# Fitting a Helical Minibinder to Tetracycline Repressor Protein Class D

The site on tetracycline repressor protein class D posed a problem of mixed chemistry. Its helices presented a long stretch of aliphatic and aromatic side chains, interspersed with charged ones. Covering such a surface means matching nonpolar shapes while leaving each charge with a partner or with access to water.

Target sequence: MAQFTKKAIVEAFLELLNEKPLDKITVKEIVDSCGINRNTFYYHFEDIRALLTFVIDGEVERVAAKNADVQSLEEGFIEAARFALSNKRAVYHIYNSVSREELERYLNSIAQEVVRRLAEGLSVTRDVPEPDRELIIDFYKCGLSGMVMAWVGEGMKADPEQMIRSLGALLKGSIASAMEKGRQRAGRKKQ

The starting binder had 63 residues, arranged as two helices joined by a loop.

Starting sequence: MSRSERRLRDRFRELRRRFDEQLDRVIERGPDSGDFFFLFFASLFLGFFSFLFDSLLDRFDRR

Predicted complex (target, then binder):
């Protein structure tokens, strides 16, 4: 009984998210859409914030329940991406409500950390002069984080799975190649 | 912050930890591989959505 009511509320909420911005959705609209009264809604959820948290937690839990190997994380990411694309108006409205500069700074910090870990995992990097190492790392940081920001800013139209797989195929070996060129360039100067 | 919100933030942290562990293993085996770029972009997208969710919760708290 309560399980079916929660499901009906969630489905009505998701339908409204596909029609209008999150900040335009009211409890009245949700209860009218699924044929319940306000008291029934508040029995299950304190407010729309609690409902949103419940929906997001369900998606994250599905991904988190998978095994931690690469394939299982890939499947979980693809599932989460499809959910976000099915609700992209909500994502876009939240994106427009945050500090763009703070978001960019945060994503750049993640990208730099990850690119640096990869670059430093390549043994050739130790033989590349620091200015060239940092330039290569900065290039990939800016390029990769910039692609995420562009994808969101352009309305999340490209399929992230296809984009990521294509880019991975095209860029495979590229960081190692750039570092090797940096190493060879330093060797020529010594000679 | 409610119990359910705290649980959700804990789930985001756990997912981030799992991605970080697999990223380290991929780097050890062959860092310039397709698996690296997938995990890298997945980490960026996870960070993006985690940032949006935290920002949304902070706005509700400031009211």

All structures and binding effects described here were computed, not measured. Each variant was built on the best design so far, called the baseline, and compared with it.

## 1. D32E and S43I

D32E with S43I rendered the binder neither more nor less potent in predicted binding. In the binder's loop, Asp32 had hydrogen-bonded to the target backbone from Gly173 to Ala176, whereas the longer Glu32 only grazed that region. On helix 2, Ile43 reached target Leu107, Ala111 and Leu144, where serine had made no lasting contact. The new packing may have offset the lost bonds. Neither mutation was kept.

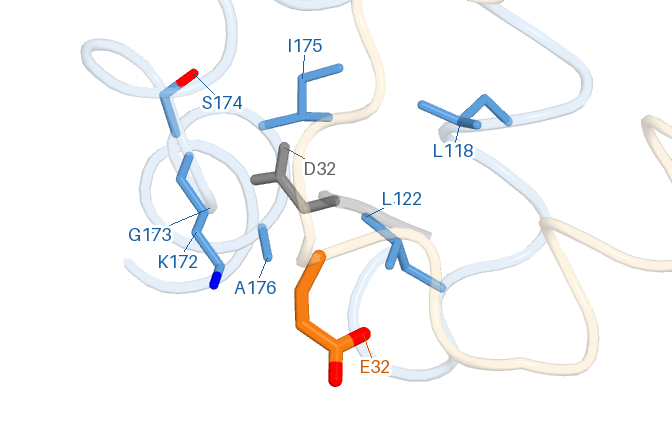
D32E beside target Lys172 to Ala176, with the old side chain gray, the new one orange and target residues blue. Only one of the repeated predictions is pictured each time, with dashes for its possible hydrogen bonds; only those that persist from model to model count as bonds in the text.

## 2. S4Q and F60E

According to the prediction, S4Q with F60E made the binder far worse at holding the target. Binder Ser4 had only brushed target Thr53, while Phe60 had lain against target Arg49. Glutamate might have paired with that arginine, but it removed a broad packing surface. The variant could not be placed reliably, so the cause remained uncertain, and the baseline stood.

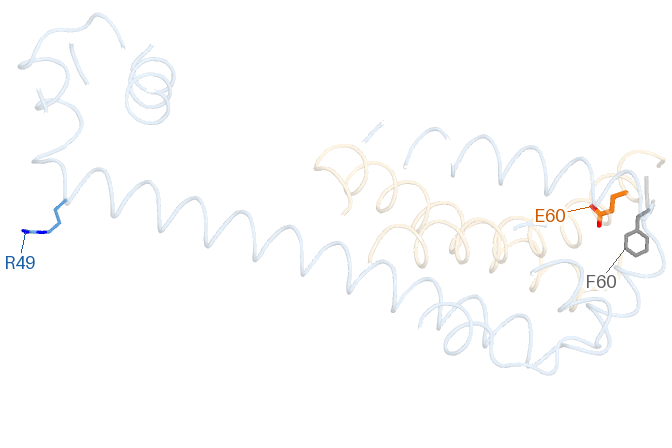
F60E beside target Arg49.

## 3. E5A, L8Y and L15H

The modelled interaction of the E5A, L8Y and L15H variant lost much strength against the baseline. Along binder helix 1, Glu5 had formed a salt bridge with target Arg49, Leu8 had nestled among target Thr53, Ile56, Asp57 and Val60, and Leu15 had met target Val63 and Ala64. No dependable complex emerged. The missing charge, or the more polar rings replacing leucines, could have been responsible.

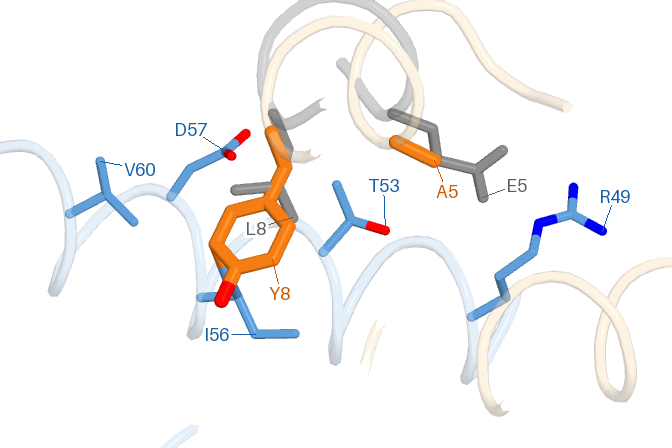
L8Y and E5A with target Arg49, Thr53, Ile56, Asp57 and Val60.

## 4. F36L, F41Y and A42L

F36L, F41Y and A42L rendered the binder far less potent in predicted binding. On helix 2, Phe36 had covered target Val114 and Leu118, Phe41 had sat among target Leu144, Val148, Ile164 and Leu167, and Ala42 had faced target Phe77. A hydroxyl buried in such nonpolar surroundings is usually costly, and Leu42 may have caused crowding, but there was no trustworthy structure to test either idea.

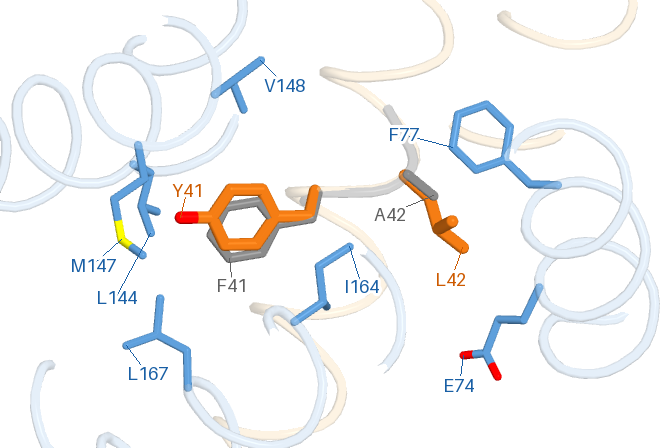
F41Y and A42L with target Phe77, Leu144, Val148, Ile164 and Leu167.

## 5. R11H, F19L and D35Y

In the prediction, R11H, F19L and D35Y left the binder much worse at holding the target. Binder Arg11 had formed salt bridges with target Asp57 and Glu61, which the shorter, mostly neutral histidine would be unlikely to preserve. Binder Phe19 and Asp35 had touched target Leu73 and Val70, respectively. The new contacts were unresolved, and no single mutation could be blamed.

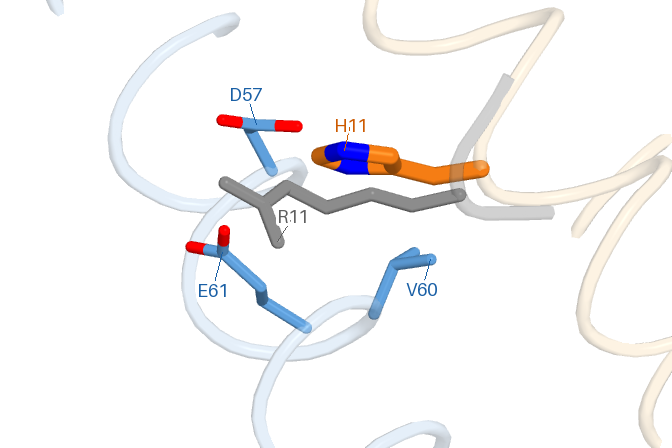
R11H with target Asp57, Val60 and Glu61.

## 6. F12V, F37L and D61N

With F12V, F37L and D61N, the computed interaction fell far below the baseline in strength. Binder Phe12 had rested on target Ile56 and Val60, Phe37 had met target Leu144, Gly168 and Leu171, and Asp61 had paired with target Arg49. The smaller side chains and neutralized charge plausibly weakened several patches at once, although the model settled on no clear arrangement.

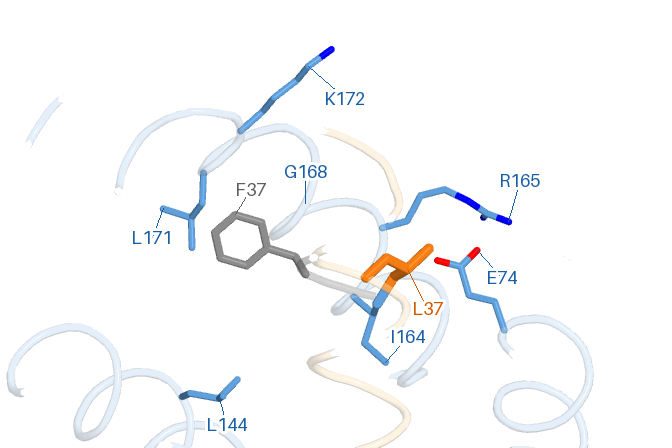
F37L with target Leu144, Gly168 and Leu171.

## 7. R7Y and F38W

R7Y with F38W was predicted to render the binder far less potent. Tyrosine lacked the charge with which binder Arg7 had engaged target Asp57. Tryptophan required more room than binder Phe38 had occupied against target Glu74, Phe77 and Ile164. Without a credible bound structure, both explanations remained conjecture.

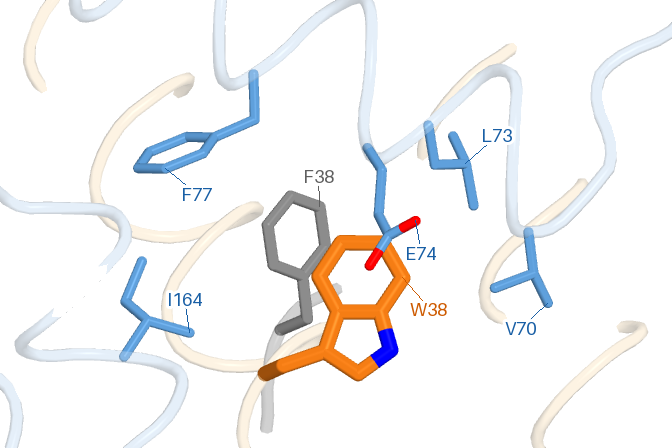
F38W with target Glu74, Phe77 and Ile164.

## 8. E5K, S33V and F60Y

According to the prediction, E5K, S33V and F60Y made the binder worse at holding the target. Binder Val33 settled against target Lys172 and Gly173, and Tyr60 kept target Arg49 while adding Leu22. However, binder Lys5 lost the salt bridge to that arginine, and helix 1 gave up some contact with target Val60, Ala68 and Arg117. The charge reversal may have outweighed the added packing.

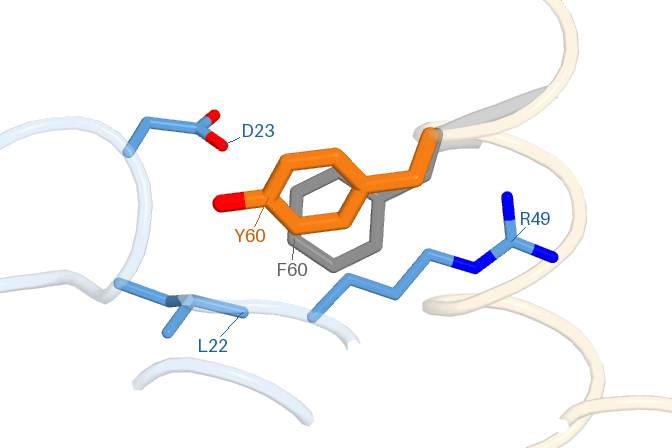
F60Y with target Leu22, Asp23 and Arg49.

## 9. L8M, Q22A and L57F

The interaction made by the L8M, Q22A and L57F variant lost much of its predicted strength. Binder Gln22 had hydrogen-bonded to the backbone of target Ala68 and lain along Asp69, Val70 and Leu73, a role that alanine's methyl group could not fill. The other mutations reshaped binder Leu8, near target Ile56, and binder Leu57, near target Arg49. No reliable complex showed which change mattered.

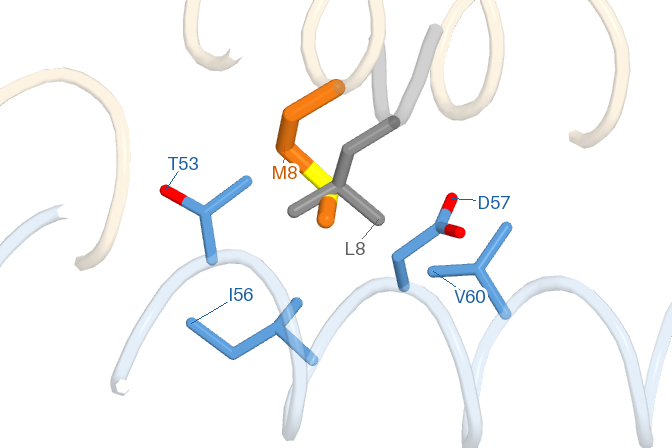
L8M with target Thr53, Ile56, Asp57 and Val60.

## 10. L8Q, F37Y and F38Q

L8Q, F37Y and F38Q rendered the binder far less potent in modelled binding. Each put a polar group where a nonpolar side chain had met the target: position 8 at target Ile56, position 37 at Leu144 and position 38 at Phe77. Stripping water from these groups may have been too costly, though their placement could not be established.

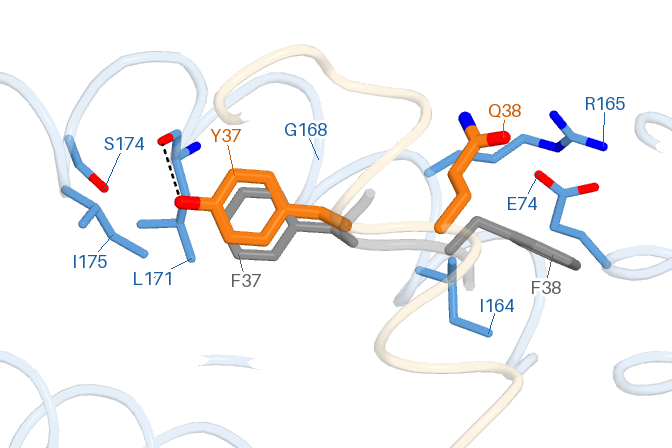
F37Y and F38Q with target Glu74, Ile164, Gly168 and Leu171.

## 11. D32I and L57E

D32I with L57E was predicted to make the binder much worse at holding the target. Isoleucine could not reproduce the side-chain hydrogen bonds of binder Asp32 to the target backbone, and glutamate replaced the hydrocarbon that binder Leu57 had laid against target Arg49. The binding geometry was uncertain, so either loss might have contributed. The starting design remained the baseline.

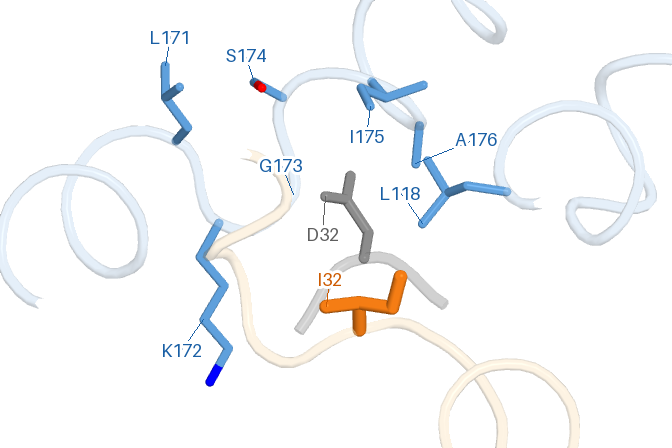
D32I, superimposed on the baseline's pose, with target Leu118 and Leu171 to Ala176.

## 12. G34E, D35A and F37W

The predicted interaction of the G34E, D35A and F37W variant gained strength over the baseline. Near the start of helix 2, Trp37 retained phenylalanine's contacts with target Leu144, Gly168 and Leu171 and extended to Tyr140 and Ile175. Binder Glu34 lightly approached target Lys172, where glycine had made no steady contact. Binder Ala35 only skimmed target Val70, which binder Leu39 now covered.

The larger indole probably filled its hydrophobic recess more completely, although its effect was not isolated. All three mutations entered the baseline.

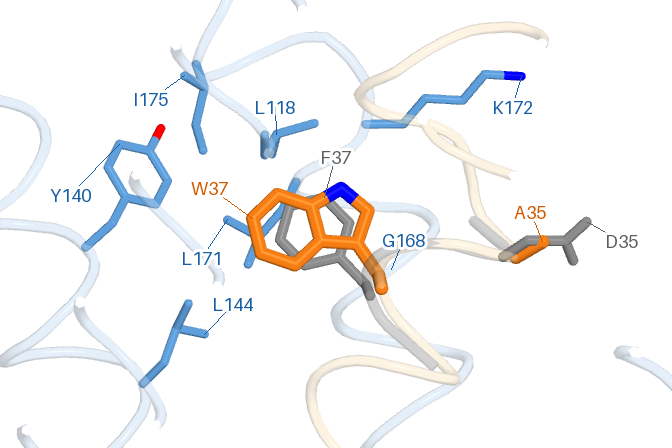
F37W and D35A with target Tyr140, Leu144, Gly168, Leu171 and Ile175.

## 13. F38L, F40L and F48V

F38L, F40L and F48V rendered the binder less potent in predicted binding. On helix 2, Leu38 no longer reached target Phe77 or Ile78, and Leu40 lost target Ala111 and Val115. Binder Val48 exchanged target Tyr95, Leu103 and Val152 for Leu107. The replacements were still hydrophobic but apparently left space unfilled, and they were discarded.

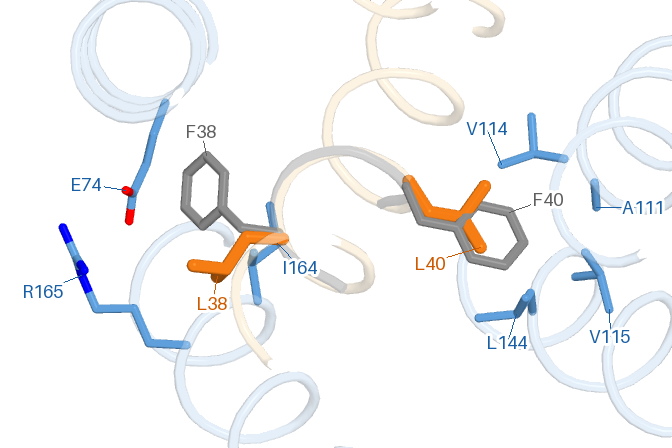
F38L and F40L with target Glu74, Ala111, Val114, Val115, Leu144 and Ile164.

## 14. F41I and F48M

According to the prediction, F41I with F48M made the binder better at holding the target. Binder Ile41 preserved the ring's contacts with target Leu144, Ile164 and Leu167. Binder Met48 kept target Leu103 and Val152, released Tyr95 and gained Val148 and Trp151. Elsewhere, binder Trp37 acquired a hydrogen bond to the backbone of target Leu171.

Methionine's long, flexible chain may have followed a contour that neither rigid phenylalanine nor short valine matched. The gain belonged to the pair, however, and both were carried forward.

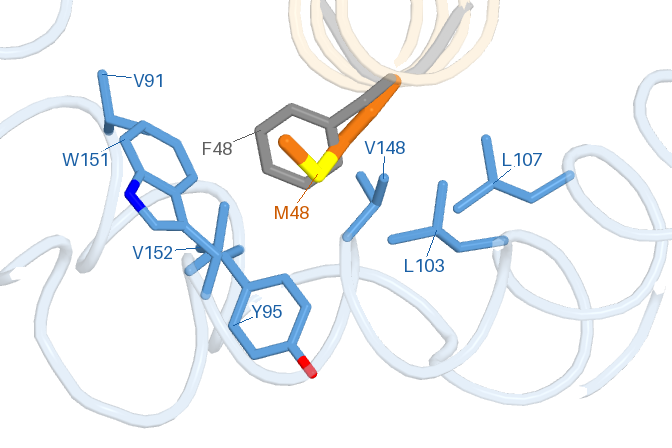
F48M with target Tyr95, Leu103, Val148, Trp151 and Val152.

## 15. D20V and W37V

The computed interaction of the D20V and W37V variant lost a great deal of strength against the baseline. Binder Val20 forfeited the salt bridge to target Arg117. Binder Val37 touched target Leu167 and Gly168 but gave up Tyr140, Leu144, Leu171 and Ile175, along with the backbone hydrogen bond. Both losses probably contributed.

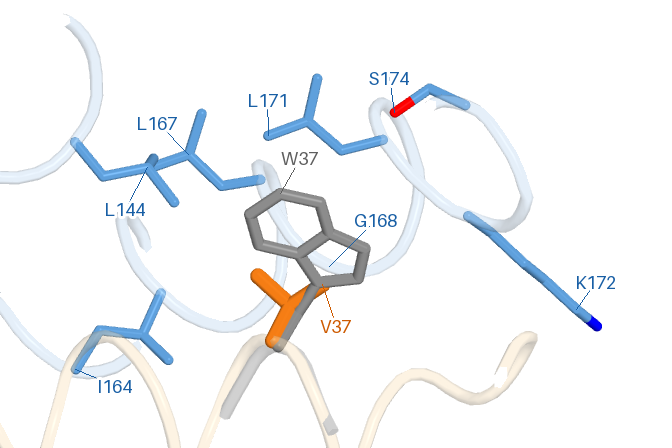
W37V with target Leu144, Leu167, Gly168 and Leu171.

## 16. D20P and W37S

D20P with W37S rendered the binder far less potent in predicted binding. Proline removed the charge facing target Arg117 and may have distorted binder helix 1, while serine was too small and polar to replace the indole against target Leu144 and Leu171. No convincing complex was obtained to confirm this, and the baseline was retained.

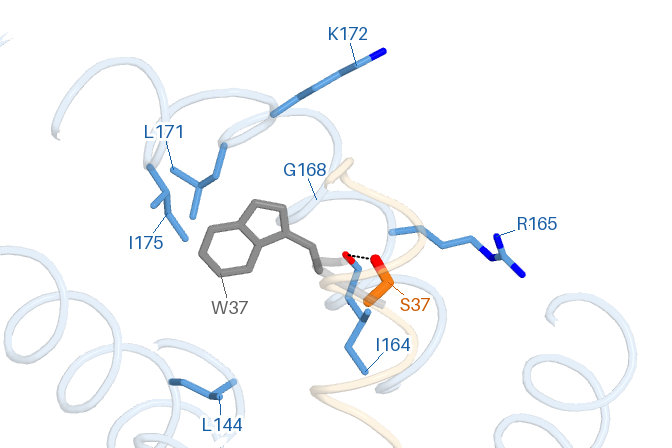
W37S with target Leu144, Gly168, Leu171 and Ile175.

## The resulting design and the site's preferences

The best design was variant 14, which carried G34E, D35A, F37W, F41I and F48M. Its interface was modelled with confidence, and its predicted binding was far better than that of the starting design.

Final sequence: MSRSERRLRDRFRELRRRFDEQLDRVIERGPDSEAFWFLFIASLFLGMFSFLFDSLLDRFDRR

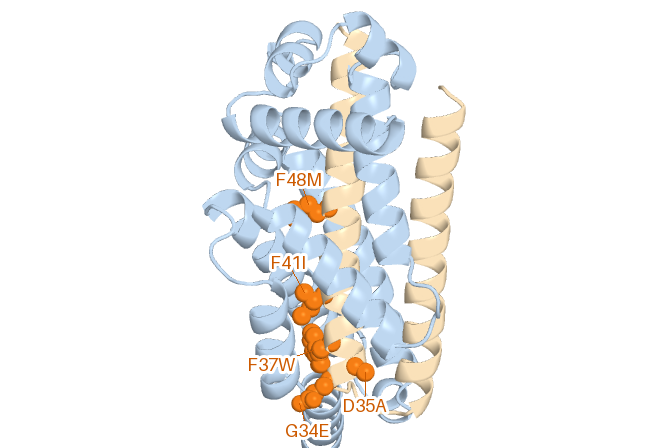
The final complex, with the target pale blue, the binder pale orange and side chains that differ from the start as orange spheres.

The predictions favored a continuous hydrophobic face on binder helix 2: tryptophan at 37, phenylalanines at 36, 38, 40 and 45, isoleucine at 41 and flexible methionine at 48. Helix 1 added nonpolar packing through Leu8, Phe12, Leu15 and Phe19.

Around this core, they favored matched polar groups. Binder Asp32 and Gln22 bonded to the target backbone, binder Glu5 and Asp61 paired with target Arg49, binder Arg11 with target Asp57 and Glu61, and binder Asp20 and Asp24 with target Arg117.

The predictions disfavored variants that put polar groups into the nonpolar face, shrank position 37, shortened several aromatic side chains together to leucine or valine, or broke salt bridges. Because every variant combined mutations, these preferences were better supported as patterns than as verdicts on single residues.